The target is a phage tail assembly chaperone from Paracoccaceae, or possibly one domain of it.

Target sequence (residues named without a prefix): MLKIIKNPTFKTSVRVFVPVDNGQTEQTFTVEFRALTRSEAASFDAVSAEGADEFLRRIVVGWEGAVDSDGDAFEYSAANLDTLIDIPFVRQALTTAYFSATSGVKAAKRGN

Starting antibody Fv (heavy chain H: and light chain L:, each numbered sequentially): VH: QVQLQQSGPELVRPGASVKMSCKASGYTFNSYAMHWVKQRPGQALEWIGMIDPYNGGATLNQKFRGKATLNVDKSSNTAYMQLSSLTSEDSAVYYCARKHFAIRYWGQGTTLTVSS VL: DIQMTQSPASLSASVGETVTITCRASENIGNVLTWYQQKQGKSPQLLVYNSDLLEEGVPSRFSGSGSGTQFSLKINSLQPEDFGGYFCQHQYRNTTTFGGGTKLEVK

None of these binders has been made or tested; all structures and binding effects are predictions.

## L:Asn31Leu and L:Tyr49Gln

In the starting design, our first parent, L:Asn31 grazes the target's Arg57, while L:Tyr49 packs against Glu32 and hydrogen-bonds to it. Are L:Asn31Leu and L:Tyr49Gln worth making together?

Prediction: Probably not; binding is expected to fall sharply.

The variant has no reliable pose and is dropped. Glutamine may be a poor substitute for the ring against Glu32, but either mutation could be responsible.

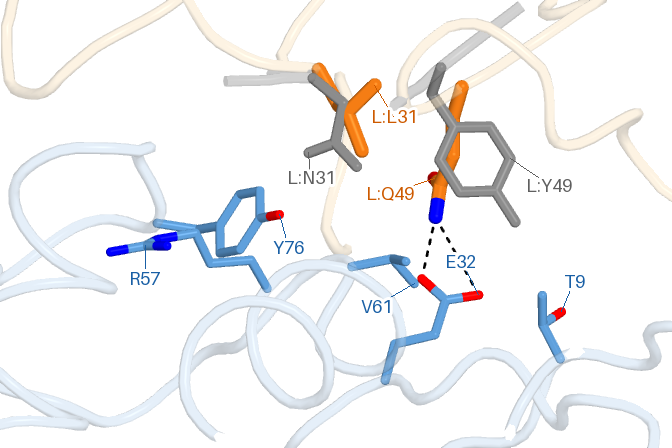
L:Tyr49Gln and L:Asn31Leu near Glu32 and Arg57, with old side chains gray, new ones orange and target residues blue. Here and below, any dashes link polar atoms that lie close in one sampled model; some don't hold up in repeat predictions, and the text doesn't count them.

## L:Val32Ala

L:Val32, in CDR-L1, rests against Tyr76, Ser77 and Ala78. Does L:Val32Ala raise binding?

Prediction: It doesn't; it lowers computed binding.

The variant cannot be placed with confidence, so we keep valine. Its branched side chain probably fills space that alanine leaves empty.

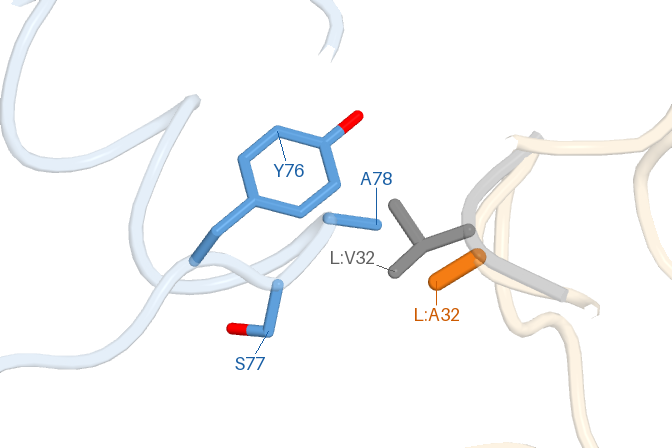
L:Val32Ala beside Tyr76, Ser77 and Ala78.

## H:Ala33Tyr

H:Ala33, in CDR-H1, makes no lasting contact with the target. Where does H:Ala33Tyr belong: stronger binder, weaker binder or no change?

Prediction: A stronger binder, as modelled.

The tyrosine packs against Ala73, and L:Asn94 gains packing on Glu75. The ring likely bridges a gap to this target loop that alanine cannot span. This variant becomes the parent.

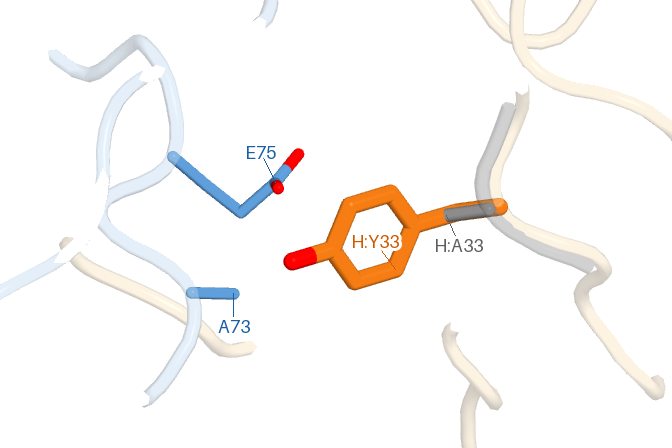
H:Ala33Tyr with Ala73 and Glu75.

## H:His100Asp

H:His100, in CDR-H3, only brushes Lys11 and Glu64. Can you tell me whether H:His100Asp improves affinity?

Prediction: No, predicted affinity drops steeply.

The aspartate does form a salt bridge with Lys11. However, H:Arg104 now lies near that lysine, L:Val32 loses Ala78, and L:Arg93 loses Ser77 and Ala79. Repulsion and a loosened light chain may outweigh the new ion pair. Histidine stays.

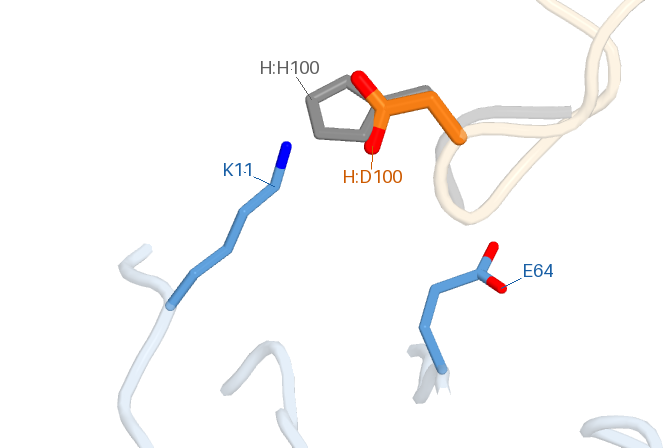
H:His100Asp with Lys11 and Glu64.

## H:His100Leu and L:Leu53Asp

H:His100 lies close to Lys11 and Glu64, while L:Leu53, in CDR-L2, packs against Thr9, Arg34 and Val61. Imagine the parent with only H:His100Leu and L:Leu53Asp added. How would its affinity compare?

Prediction: Much lower computed affinity than the parent.

No convincing pose emerges, and we keep neither mutation. Burying a charge against Val61 could be costly, though the histidine replacement may also contribute.

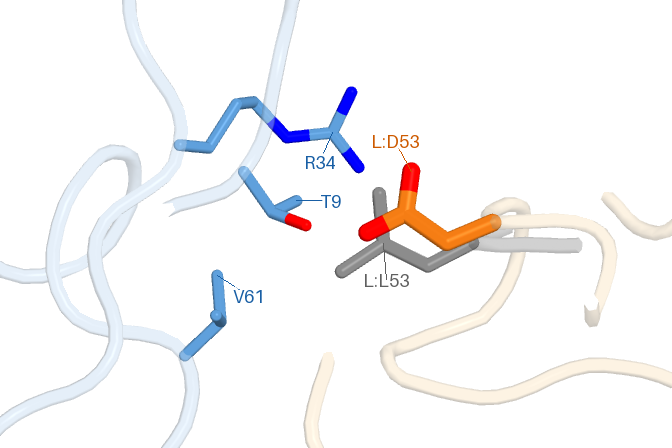
L:Leu53Asp overlaid on the parent's pose, beside Thr9, Arg34 and Val61.

## L:Asp52Trp

L:Asp52 forms salt bridges with Arg34 and Arg58. With L:Asp52Trp, would the complex be more or less stable?

Prediction: The modelled complex is far less stable.

The variant's position on the target is uncertain. Tryptophan removes the negative charge that pairs with these arginines and adds considerable bulk, either of which could explain the loss. Aspartate stays.

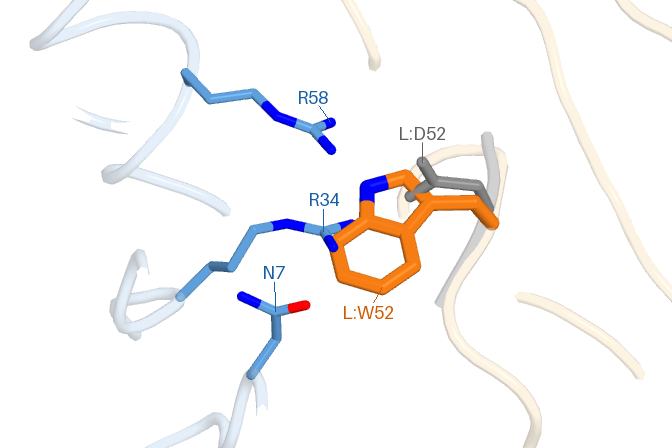
L:Asp52Trp overlaid on the parent's pose, near Asn7, Arg34 and Arg58.

## H:Tyr32Lys and L:Gln91Tyr

In the current parent, H:Tyr32 skims Glu64, and L:Gln91 lightly touches Glu75, Tyr76 and Ser77. Would H:Tyr32Lys with L:Gln91Tyr be worthwhile?

Prediction: Probably not; a large loss of binding is predicted.

The variant lacks a dependable pose and is set aside. Such light original contacts do not explain so large a loss.

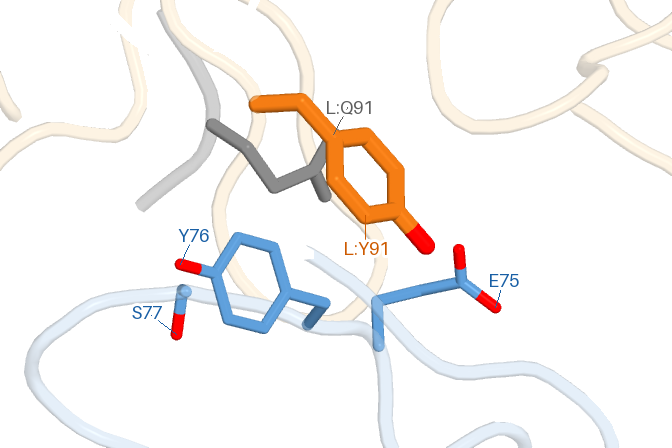
L:Gln91Tyr overlaid on the parent's pose, beside Glu75, Tyr76 and Ser77.

## L:Asn31Tyr and L:Asp52Ile

L:Asn31 just reaches the target's Arg57, and L:Asp52 pairs with Arg34 and Arg58. Do L:Asn31Tyr and L:Asp52Ile together raise binding?

Prediction: They don't; they greatly lower expected binding.

No pose can be trusted, and the parent stands. Like tryptophan, isoleucine cannot form salt bridges, which makes it the likelier cause. We learn little about the tyrosine itself.

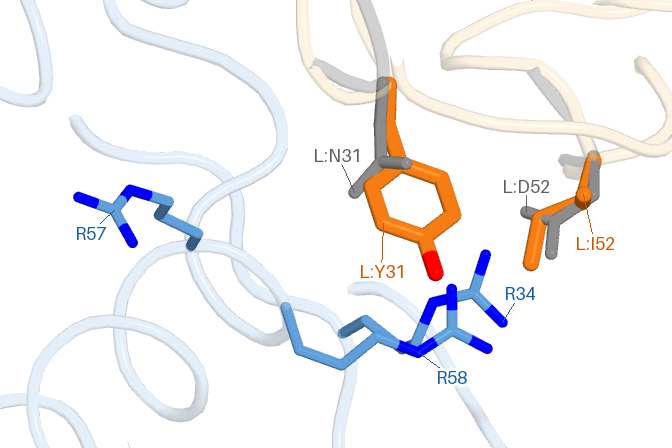
L:Asn31Tyr and L:Asp52Ile overlaid on the parent's pose, with Arg34, Arg57 and Arg58.

## H:Gly57Arg

H:Gly57, in CDR-H2, has no steady contact with the target. How would you sort H:Gly57Arg: stronger, weaker or unchanged?

Prediction: A stronger binder is expected.

The arginine forms a salt bridge with Asp72, hydrogen-bonds to the backbone of Asp70 and packs on Gly71, although L:Asn94 gives up its packing on Glu75. A long, positive side chain seems well suited to this acidic loop. We carry it into the new parent.

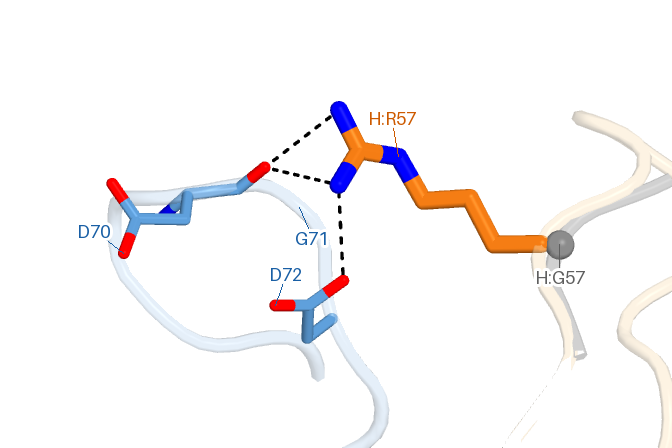
H:Gly57Arg with Asp70, Gly71 and Asp72.

## H:Arg57Lys and L:Leu53Ser

H:Arg57 now holds the loop from Asp70 to Asp72, while L:Leu53 covers Thr9, Arg34 and Val61. Could you say whether H:Arg57Lys with L:Leu53Ser improves affinity?

Prediction: No, modelled affinity drops a long way.

The variant finds no clear pose and is discarded. Lysine preserves the charge, whereas serine gives up leucine's hydrophobic bulk. That casts suspicion on L:Leu53Ser without proving the case.

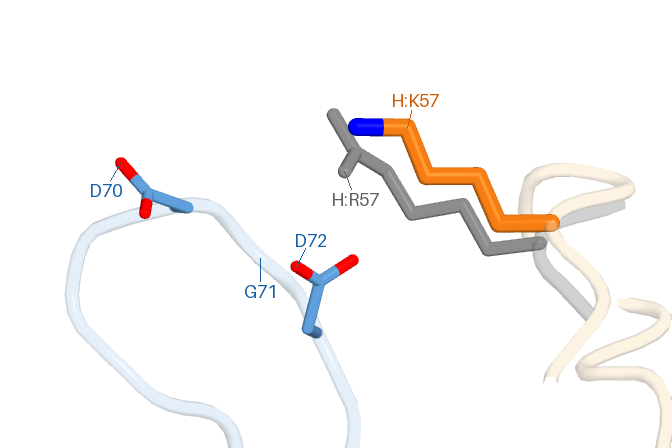
H:Arg57Lys overlaid on the parent's pose, beside Asp70, Gly71 and Asp72.

## L:Val32Ser and L:Arg93Thr

L:Val32 packs along Tyr76 to Ala78. L:Arg93, in CDR-L3, makes a backbone hydrogen bond with Ser77, packs on Ala79 and hydrogen-bonds to Asn80. Picture the parent with L:Val32Ser and L:Arg93Thr. How does its affinity compare?

Prediction: Far lower predicted affinity.

The binding geometry is unresolved, and neither mutation is kept. Both shorten side chains facing the same stretch of target, so lost packing is plausible, as with L:Val32Ala.

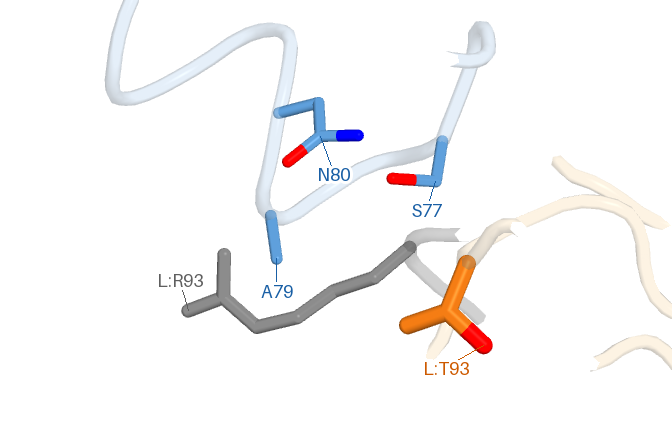
L:Arg93Thr overlaid on the parent's pose, with Ser77, Ala79 and Asn80.

## H:Phe101Ile

H:Phe101, in CDR-H3, lies across the target's strands, touching Lys11, Thr30 to Glu32, and Gly62 to Glu64. Its backbone also hydrogen-bonds to Glu64. Would H:Phe101Ile make the complex more or less stable?

Prediction: Less stable, as computed.

Isoleucine keeps the backbone bond but no longer packs on Thr30, Val31 or Glu64. L:Asn94 regains Glu75, apparently without compensating. This site seems to need the breadth of a ring as well as hydrophobicity, so phenylalanine stays.

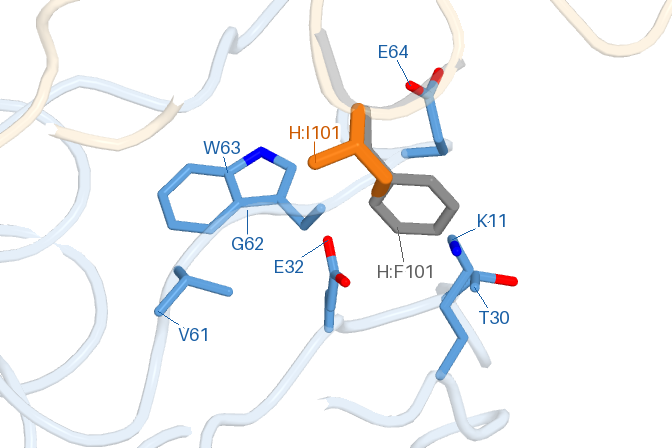
H:Phe101Ile among Lys11, Thr30, Glu32 and Val61 to Glu64.

## H:Arg57Lys and H:Phe101Asn

H:Arg57 engages Asp70 to Asp72, and H:Phe101 spans the strands around Val31 and Trp63. Is it worth trying H:Arg57Lys with H:Phe101Asn?

Prediction: Probably not; binding is predicted to fall heavily.

Lysine retains the bond to Asp70 and the salt bridge with Asp72. Asparagine hydrogen-bonds to Glu32 and the Val61 backbone and touches Tyr76, but the ring's contacts are gone. H:His100 now packs on Trp63 and Glu64, while L:Tyr49 stops packing on Glu32. Losing the ring is the likelier cause, though it is not isolated here. The parent stands.

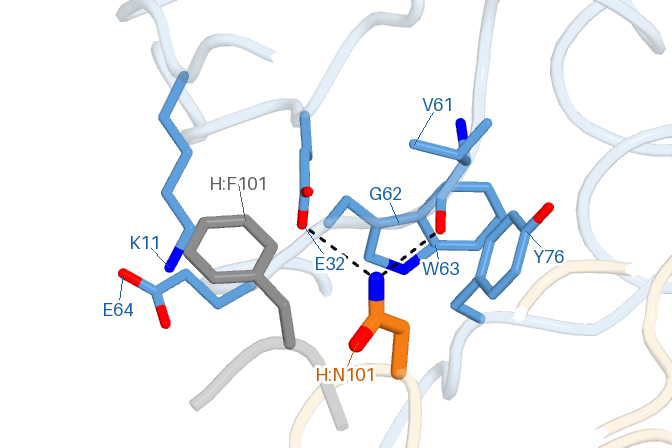
H:Phe101Asn with Lys11, Glu32, Val61 to Glu64, and Tyr76.

## H:Arg57Glu

H:Arg57 pairs with Asp72 and also contacts Asp70 and Gly71. Does H:Arg57Glu raise binding?

Prediction: It doesn't; computed binding is much weaker.

Glutamate loses those contacts and puts a negative charge near Asp72. L:Asn94 also stops packing on Ala73, while L:Gln91 gains Glu75. Attraction has probably turned into repulsion, and we keep arginine.

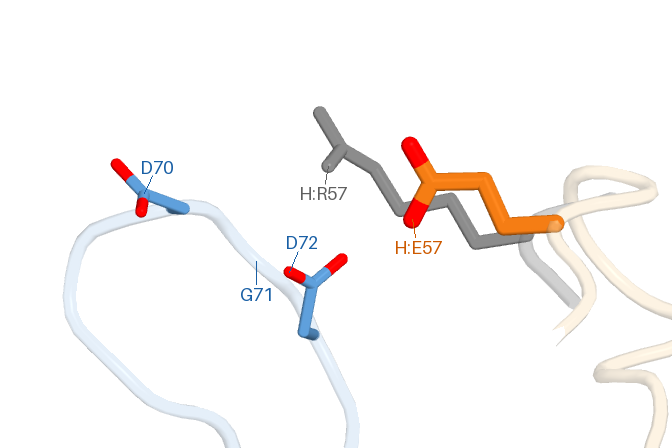
H:Arg57Glu beside Asp70, Gly71 and Asp72.

## L:Gly30Tyr and L:Asn31Tyr

In CDR-L1, L:Gly30 grazes Ala78 and L:Asn31 grazes the target's Arg57. Which bin takes L:Gly30Tyr with L:Asn31Tyr: stronger, weaker or no change?

Prediction: The stronger bin; modelled binding rises.

L:Tyr30 packs against Arg57, Ala78 and Asp82 and hydrogen-bonds to Asp82. L:Tyr31 packs on Arg57 and Arg58, and L:Asn50 gains hydrogen bonds to Arg34. Aromatic rings lie well against arginines, which may explain the gain, but the credit belongs to the pair. Both enter the parent. Notice that L:Tyr31 is accommodated here, adding to the suspicion that L:Asp52Ile caused the earlier loss.

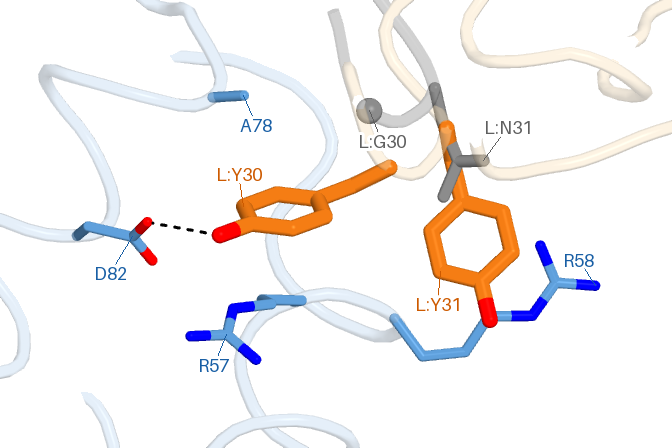
L:Gly30Tyr and L:Asn31Tyr with Arg57, Arg58, Ala78 and Asp82.

## H:Tyr32Phe and H:Asn55Thr

H:Tyr32 has only a glancing contact with Glu64, as does H:Asn55 with Gly71. Would you tell me whether H:Tyr32Phe with H:Asn55Thr improves affinity?

Prediction: No, expected affinity holds about steady.

Phenylalanine still brushes Glu64, threonine makes no lasting contact, and L:Gln91 picks up packing on Glu75. Conservative changes at these marginal contacts seem to matter little. The parent is retained.

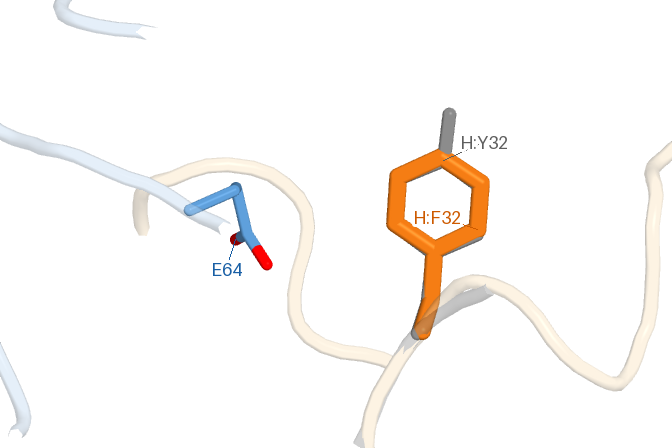
H:Tyr32Phe beside Glu64.

## What this target wants

The best design carries H:Ala33Tyr, H:Gly57Arg, L:Gly30Tyr and L:Asn31Tyr. It has a confidently modelled interface and is predicted to bind far better than the start.

Final sequence: VH: QVQLQQSGPELVRPGASVKMSCKASGYTFNSYYMHWVKQRPGQALEWIGMIDPYNGRATLNQKFRGKATLNVDKSSNTAYMQLSSLTSEDSAVYYCARKHFAIRYWGQGTTLTVSS VL: DIQMTQSPASLSASVGETVTITCRASENIYYVLTWYQQKQGKSPQLLVYNSDLLEEGVPSRFSGSGSGTQFSLKINSLQPEDFGGYFCQHQYRNTTTFGGGTKLEVK

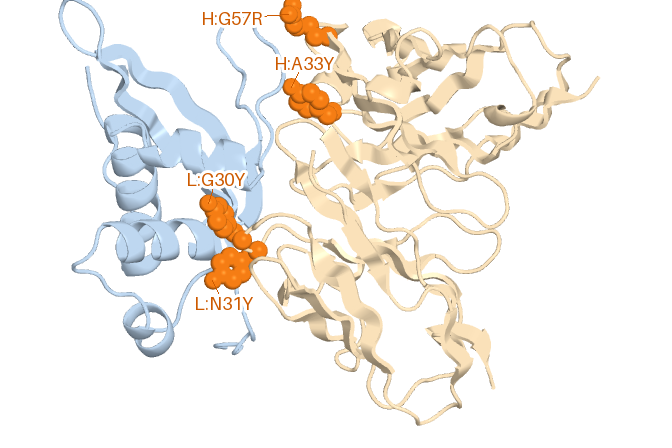
The whole final complex, with the target pale blue, the binder pale orange and the side chains that differ from the start as orange spheres.

The predictions favor keeping a broad aromatic ring at H:Phe101 across the strands, a negative charge at L:Asp52 facing Arg34 and Arg58, and branched hydrophobic packing at L:Val32. They also support keeping L:Leu53, L:Tyr49 and L:Arg93, though these were changed only in pairs. H:Lys99, never varied, forms salt bridges with Glu64 and Glu75 in the final model.

Predicted gains come from enlarging small residues that had little or no contact: tyrosine at H:33 against Ala73, arginine at H:57 facing Asp72, and tyrosines together at L:30 and L:31 against the helical surface around Arg57, Arg58 and Asp82.

The predictions argue against shrinking side chains that already pack well, placing an acid at H:57, or trading established contacts for a new salt bridge, as with aspartate at H:100.